The target is 50S ribosomal protein L18 from Pentapetalae.

Target sequence: MTLLKRYVLRLFISLKYITANVVDRNNGRIVATASTVEHSIKNTLECGRSCNAKSATVVGEVLAMRLKVEGLEQGQGRGIHVDMEKEVEKKGFKNRTKIWAIVNALKNNGVKIILDEDNANTSRPDFR

Starting minibinder sequence: SYLKRRIKRLIEEVKRKAERTKNPDKRFDYEIYIQVLYLLLSSGVSEKLKLDAVEQIKEEVDND

Backbone model:
């Protein structure tokens, strides 16, 4: 089974944690993940109390590396889809900058990101 | 357009703050804000989403 939006980015952002997952919609499996709770990422973050954009950027950079290891940074040609309106709507009032920082880090590190809110994209509803 | 001009103006404002700050953690944040603002300029996402991001960046920069 082949979906147009096979690989999707899902974000979980709380007061203390940032977790970014890439999910394969064919089987519901997480094929790559990065989170600020990981020992290696936690040890890298020394900006302390004032550097929210840095935490998000590091998560995005680590996720990009893990996607490259899996050979999925291009989503097997489909890209990795992000529903920006849904991610912003998750009531992260002070998390919008973190969401964009993660997307920025992924794109800067060679991940093919597809933003579902593209004005030029008149994609059809999900009927596949 | 108005939104593109506002984004470009905010980029210059954040660049100036990045040059003046003595705090390396704030400088790092400002560099990321600048990168995000450039991404918004090139992105085809809705103006609503761009405005949401611009407003939060402006708020975070003003509160520093």
């Amino acid at each position: 089974m082949t979906l147009l939006k096979r690989y999707v980015l899902r974000l979980f952002i709380s007061l203390k944690y940032i977790t970014a997952n890439v999910v394969d919609r064919n089987n519901g499996r997480i094929v790559a993940t990065a989170s600020t709770v990981e020992h290696s990422i936690k040890n890298t973050l020394e900006c302390g109390r004032s550097c929210n954009a840095k935490s998000a950027t590091v998560v995005g950079e680590v996720l990009a590396m893990r996607l490259k290891v899996e050979g999925l940074e291009q989503g097997q040609g489909r890209g990795i889809h992000v529903d920006m309106e849904k991610e912003v709507e998750k009531k992260g009032f002070k998390n919008r900058t973190k969401i964009w920082a993660i997307v920025n880090a992924l794109k800067n590190n060679g991940v093919k990101i597809i933003l579902d809110e593209d004005n030029a994209n008149t994609s059809r509803p999900d009927f596949r | 357009s108005y939104l593109k001009r506002r984004i470009k103006r905010l980029i210059e404002e954040v660049k100036r703050k990045a040059e003046r700050t003595k705090n390396p953690d704030k400088r790092f944040d400002y560099e990321i804000y600048i990168q995000v603002l450039y991404l918004l300029l090139s992105s085809g996402v809705s103006e609503k989403l761009k405005l949401d991001a611009v407003e939060q960046i402006k708020e975070e920069v003003d509160n520093d």

All complexes described here are computer models, and the binding outcomes are predicted from them rather than measured.

Design 1 carries Ile57Tyr in helix 3 of the binder, where the isoleucine only grazes target Thr97. According to the prediction, this variant binds the target worse than the parent sequence, which is retained. The tyrosine cannot be placed reliably, and the marginal contact of the original residue does not explain the loss.

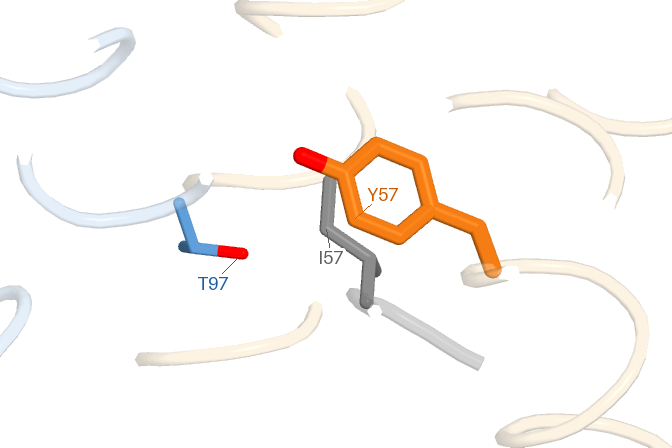
Ile57Tyr beside target Thr97, with the old side chain in gray, the new one in orange and the target residue in blue. Only one of the repeated predictions is pictured each time, with dashes for its possible hydrogen bonds; the text goes by what most predictions agree on, which may be fewer bonds.

Design 2 introduces Gln35Met in helix 2, replacing a glutamine that hydrogen-bonds to target Asn104 and Asn108. The variant is predicted to bind less strongly and is set aside. Its modeled position is uncertain, but methionine lacks an amide and would presumably be a poor partner for the two asparagines.

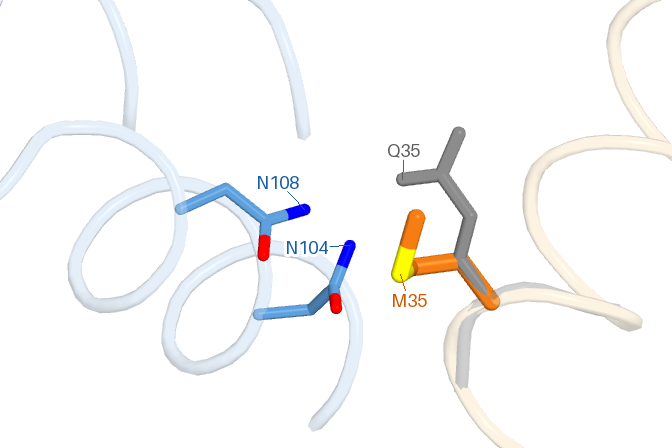
Gln35Met, superimposed on the parent pose, with target Asn104 and Asn108.

Design 3 makes the substitution Ser43Thr in the loop between binder helices 2 and 3, where the serine lightly contacts target Leu115. With Ser43Thr in place, the modeled binder appears to outbind the parent sequence by a wide margin, and the substitution is carried forward. Thr43 packs against target Leu115, and binder Gly44 gains a main-chain hydrogen bond to the backbone of target Asp118. The added methyl group likely improves the nonpolar contact, while β-branching may steady the loop for backbone pairing.

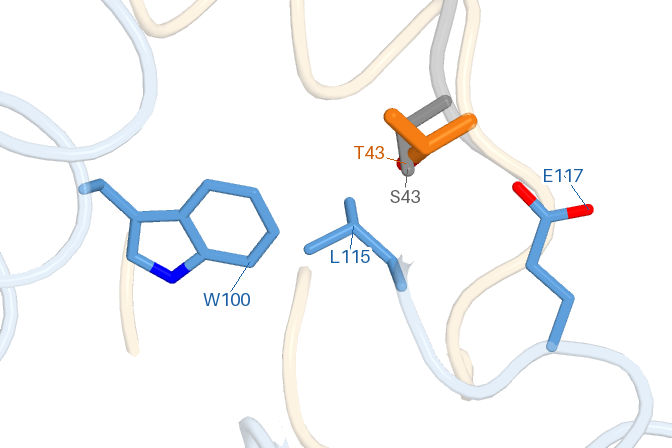
Ser43Thr with target Trp100, Leu115 and Glu117.

Design 4 carries Leu40Phe, at a helix 2 leucine that rests against target Trp100. Predicted binding moves sharply downward, and Leu40 is kept. No dependable arrangement emerges for the variant; a larger, rigid ring may not fit the space that leucine occupies beside the indole.

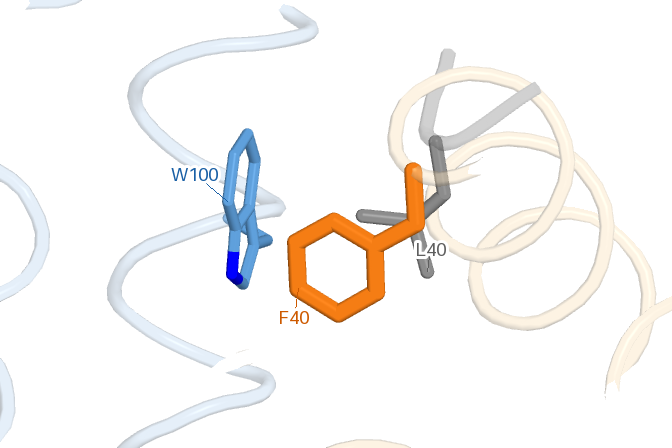
Leu40Phe with target Trp100.

Design 5 introduces Leu49Ser in helix 3, where the leucine lies against target Met84, Glu85 and Val88. The prediction has this variant binding far worse than the parent sequence, which stands. Its contacts cannot be assigned, but a small polar serine would plausibly leave this largely nonpolar patch of target helix uncovered.

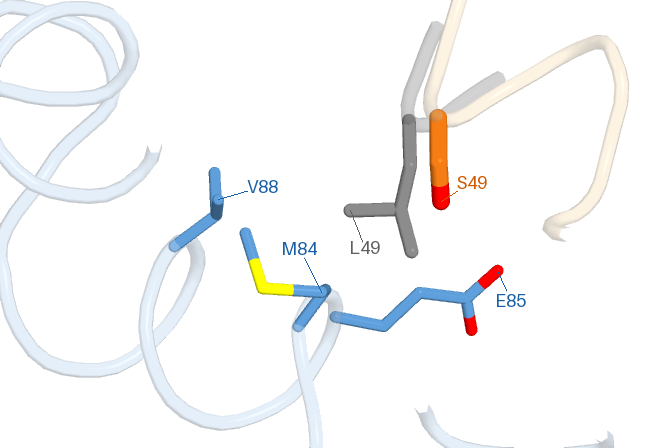
Leu49Ser with target Met84, Glu85 and Val88.

Design 6 places Val45Tyr in the binder loop, at a valine that contacts both Trp100 and Leu115 of the target. The variant is expected to bind much less strongly, so Val45 remains. The model does not settle on a binding mode. Tyrosine may be too bulky for a position where a compact side chain bridges two hydrophobic target residues.

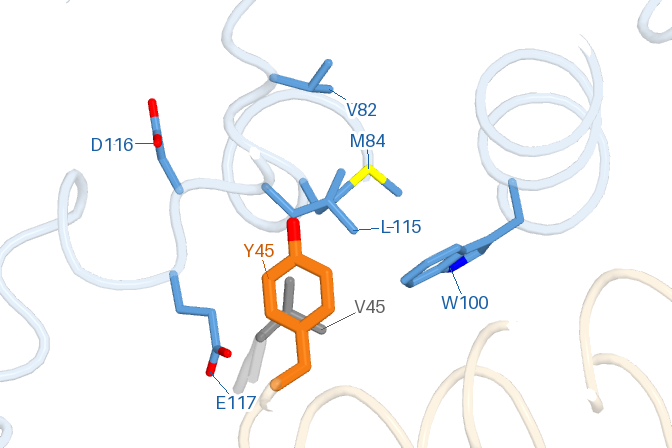
Val45Tyr with surrounding target residues, including Met84, Trp100 and Leu115.

Design 7 returns to the isoleucine that brushes target Thr97, with Ile57Asp. With aspartate in place, the binder is computed to underperform the parent sequence severely, and the substitution is dropped. There are no trustworthy new contacts to account for this. Since tyrosine also fares poorly here, Ile57 may matter mainly for the binder's own hydrophobic packing.

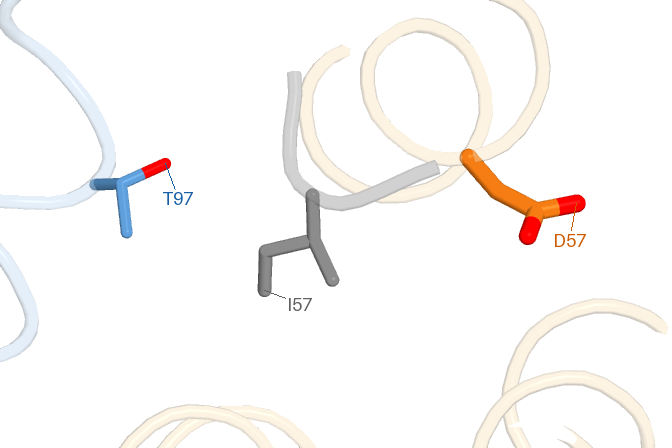
Ile57Asp, superimposed on the parent pose, with target Thr97.

Design 8 carries Gln56Tyr in helix 3. The glutamine hydrogen-bonds to the backbone of target Lys94, Arg96 and Thr97, packs against the first two, and makes a further hydrogen bond to Arg96. The predicted effect on binding is downward, and Gln56 is kept. Tyr56 lies against target Phe93 and Arg96 and still hydrogen-bonds to the arginine, but the bonds to the backbone are gone. Aromatic packing seemingly does not compensate for an amide that engages the target main chain.

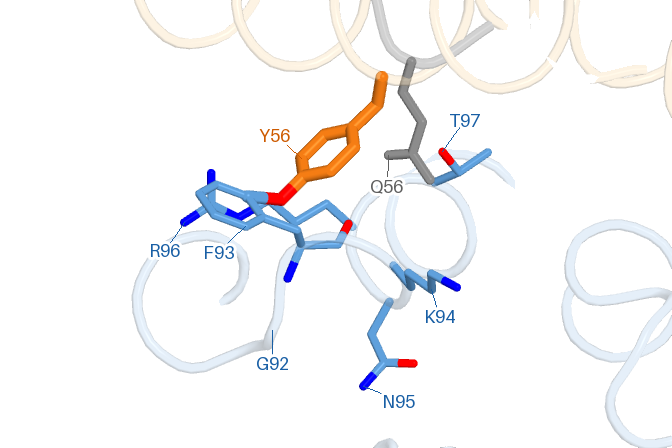
Gln56Tyr with the target segment from Gly92 to Thr97.

Design 9 introduces Ile32Glu in helix 2, where the isoleucine sits against target Ala53 and Thr57. According to the prediction, the variant binds far worse than the parent sequence, and it is not retained. The glutamate's placement is unresolved. A likely cost is the partial burial of a carboxylate against small, uncharged residues.

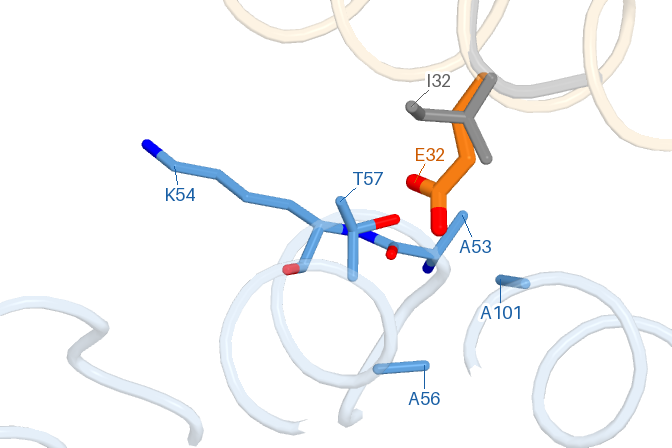
Ile32Glu, superimposed on the parent pose, with target Ala53, Lys54, Ala56, Thr57 and Ala101.

Design 10 makes the substitution Asp29Trp, at a helix 2 aspartate in glancing contact with target Asn52, Ala53 and Lys54. By the computed result, the variant probably binds about as strongly as the parent sequence, which keeps Asp29. Trp29 packs against target Ser50, Asn52 and Ala53. This rather polar surface may offer too little hydrophobic burial to reward a large ring.

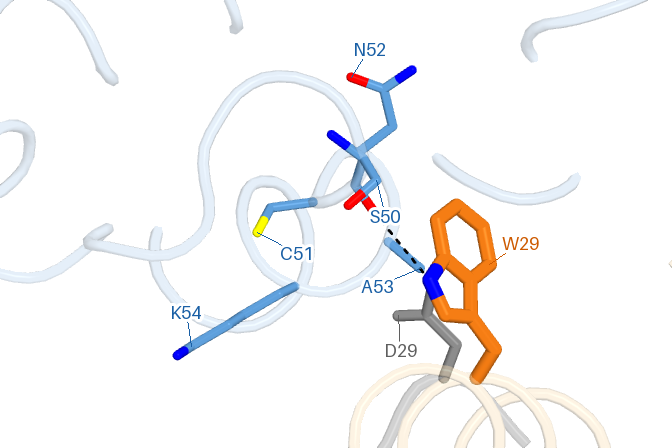
Asp29Trp with the target segment from Ser50 to Lys54.

Design 11 carries Leu49Val, again replacing the leucine that covers target Met84, Glu85 and Val88. With valine in place, the modeled binder falls far short of the parent sequence, and Leu49 stays. Val49 contacts target Glu85 and Trp100 but no longer packs against Met84 or Val88, and the backbone bond between binder Gly44 and target Asp118 is lost. Together with Leu49Ser, this suggests that the position needs the reach of leucine, with hydrophobicity alone being insufficient.

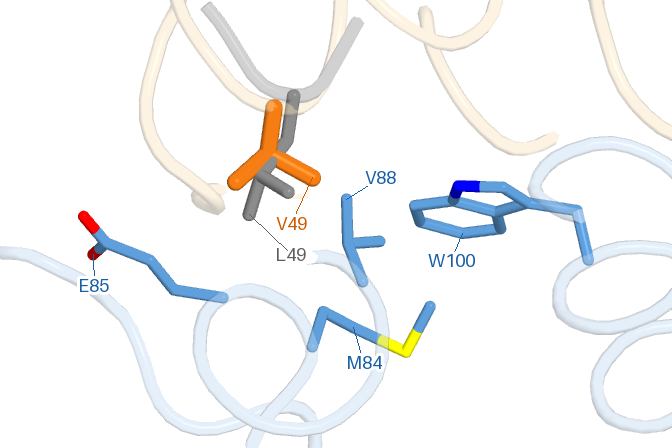
Leu49Val with target Met84, Glu85, Val88 and Trp100.

Design 12 introduces Thr43Tyr, at the loop threonine that leans on target Leu115. Predicted binding drops steeply, and Thr43 is retained. The variant complex is too uncertain to interpret in detail. The series of serine, threonine and tyrosine suggests a site that accommodates an extra methyl group but not a phenol ring.

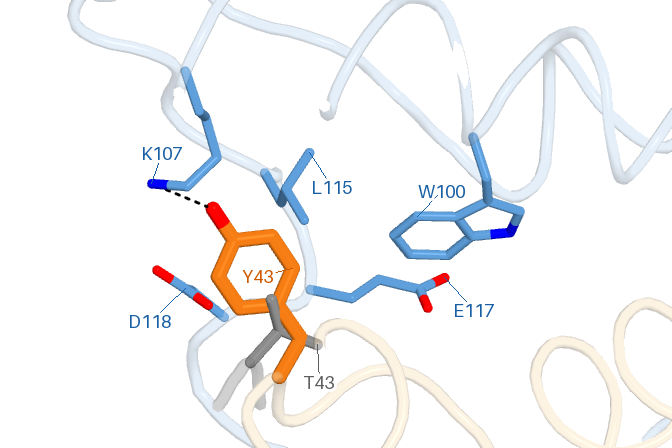
Thr43Tyr with target Trp100, Lys107, Leu115, Glu117 and Asp118.

Design 13 places Val36Ile in helix 2, where the valine contacts target Trp100. The prediction has this variant binding far better than the parent sequence, and it becomes the new parent. Ile36 keeps the tryptophan contact and also reaches target Ala101, while binder Gln56 gains a hydrogen bond to the backbone of target Phe93. The additional carbon probably fills a small gap against the target helix while preserving the β-branched shape.

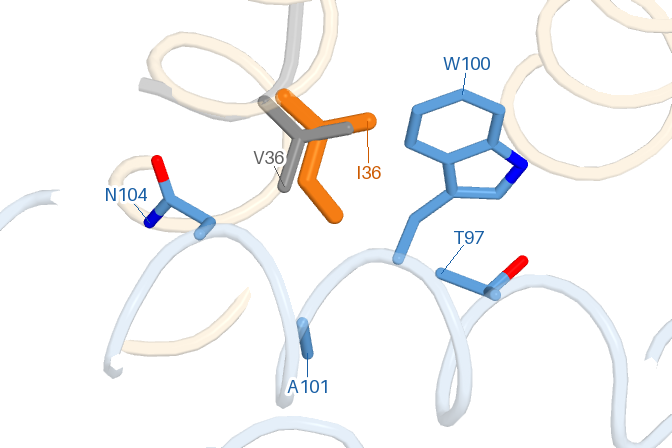
Val36Ile with target Thr97, Trp100, Ala101 and Asn104.

Design 14 carries Phe28Glu, at a helix 2 phenylalanine that lies against target Lys54 and Thr57. The variant is predicted to bind more strongly, and the substitution joins the parent sequence. Glu28 gives up the threonine contact but still packs along target Lys54 and now forms a salt bridge with it. Binder Ile32 also comes to rest against this lysine. A complementary charge likely suits the lysine better than an aromatic ring does.

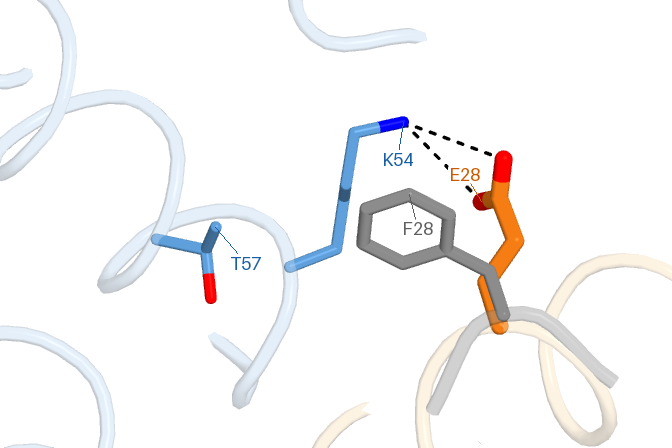
Phe28Glu with target Lys54 and Thr57.

Design 15 introduces Leu39Tyr in helix 2, where the leucine contacts target Trp100, Asn104 and Lys107. With Leu39Tyr in place, the binder is expected to underperform the parent sequence by a large margin, so Leu39 is kept. Tyr39 preserves these contacts and adds target Val103, and binder Gln56 gains packing against target Lys94 and hydrogen bonds to the backbone of Lys94 and Arg96. However, binder Ala53 loses its packing against target Trp100. The larger ring may shift the binder and loosen its fit around the tryptophan, outweighing the added contacts.

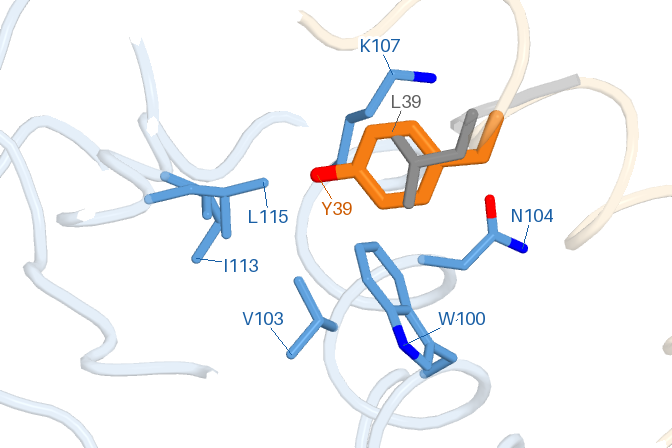
Leu39Tyr with nearby target residues, including Trp100, Val103, Asn104 and Lys107.

Design 16 makes the substitution Gln35Thr, at a glutamine that in the current parent sequence only skims target Asn104 and Asn108. The direction of predicted binding is downward, and Gln35 remains. Thr35 hydrogen-bonds to target Asn104, and binder Ile36 now packs against the same residue. Binder Gln56 gains contact with target Lys94 and a bond to the backbone of target Arg96. These gains do not explain the decline, although the lower helix propensity of threonine might contribute.

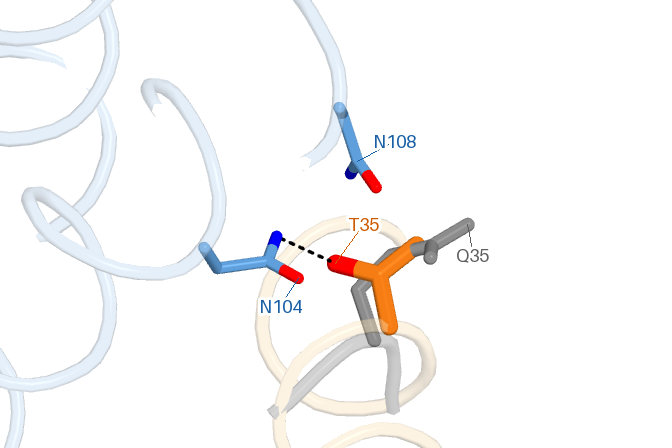
Gln35Thr with target Asn104 and Asn108.

The best sequence overall is that of design 14, which combines Ser43Thr, Val36Ile and Phe28Glu. It is predicted to bind far better than the starting minibinder, and its interface is modeled with confidence.

Final sequence: SYLKRRIKRLIEEVKRKAERTKNPDKREDYEIYIQILYLLLSTGVSEKLKLDAVEQIKEEVDND

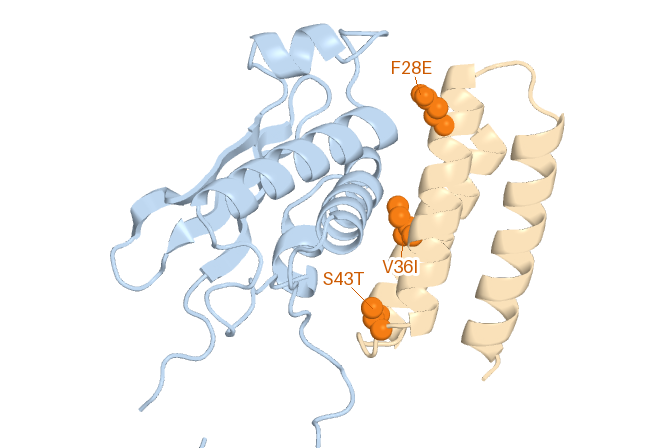
The whole final complex, with the target in pale blue, the binder in pale orange and the side chains that differ from the start as orange spheres.

The predictions favor a binder that surrounds target Trp100 with closely fitted aliphatic side chains, here Ile36, Leu39, Leu40, Val45 and Ala53, with isoleucine preferred to valine at position 36. Beside this cluster, they favor a full-length leucine at binder position 49 to cover target Met84, Glu85 and Val88, and a nonpolar isoleucine at position 32 against target Ala53 and Lys54. In the binder loop, the small, branched Thr43 suits target Leu115 and accompanies backbone pairing of binder Gly44 with target Asp118.

Around the nonpolar center, the models favor matched polar groups: glutamate at binder position 28 for target Lys54, glutamine at 56 for the target backbone near Phe93, and glutamine at 35 near target Asn104 and Asn108. Binder Asp52 forms a salt bridge with target Arg96, and binder Glu60 hydrogen-bonds to target Thr97, although neither is varied here.

The predictions argue against aromatic replacements at binder positions 39, 40, 43, 45 and 56, shorter side chains at 49, an acidic residue at 32, and exchanging Ile57 for tyrosine or aspartate. Tryptophan at position 29 brings no predicted advantage. Overall, they favor small additions that complete existing packing, and a well-placed charge pair, over bulk that merely touches more of the target.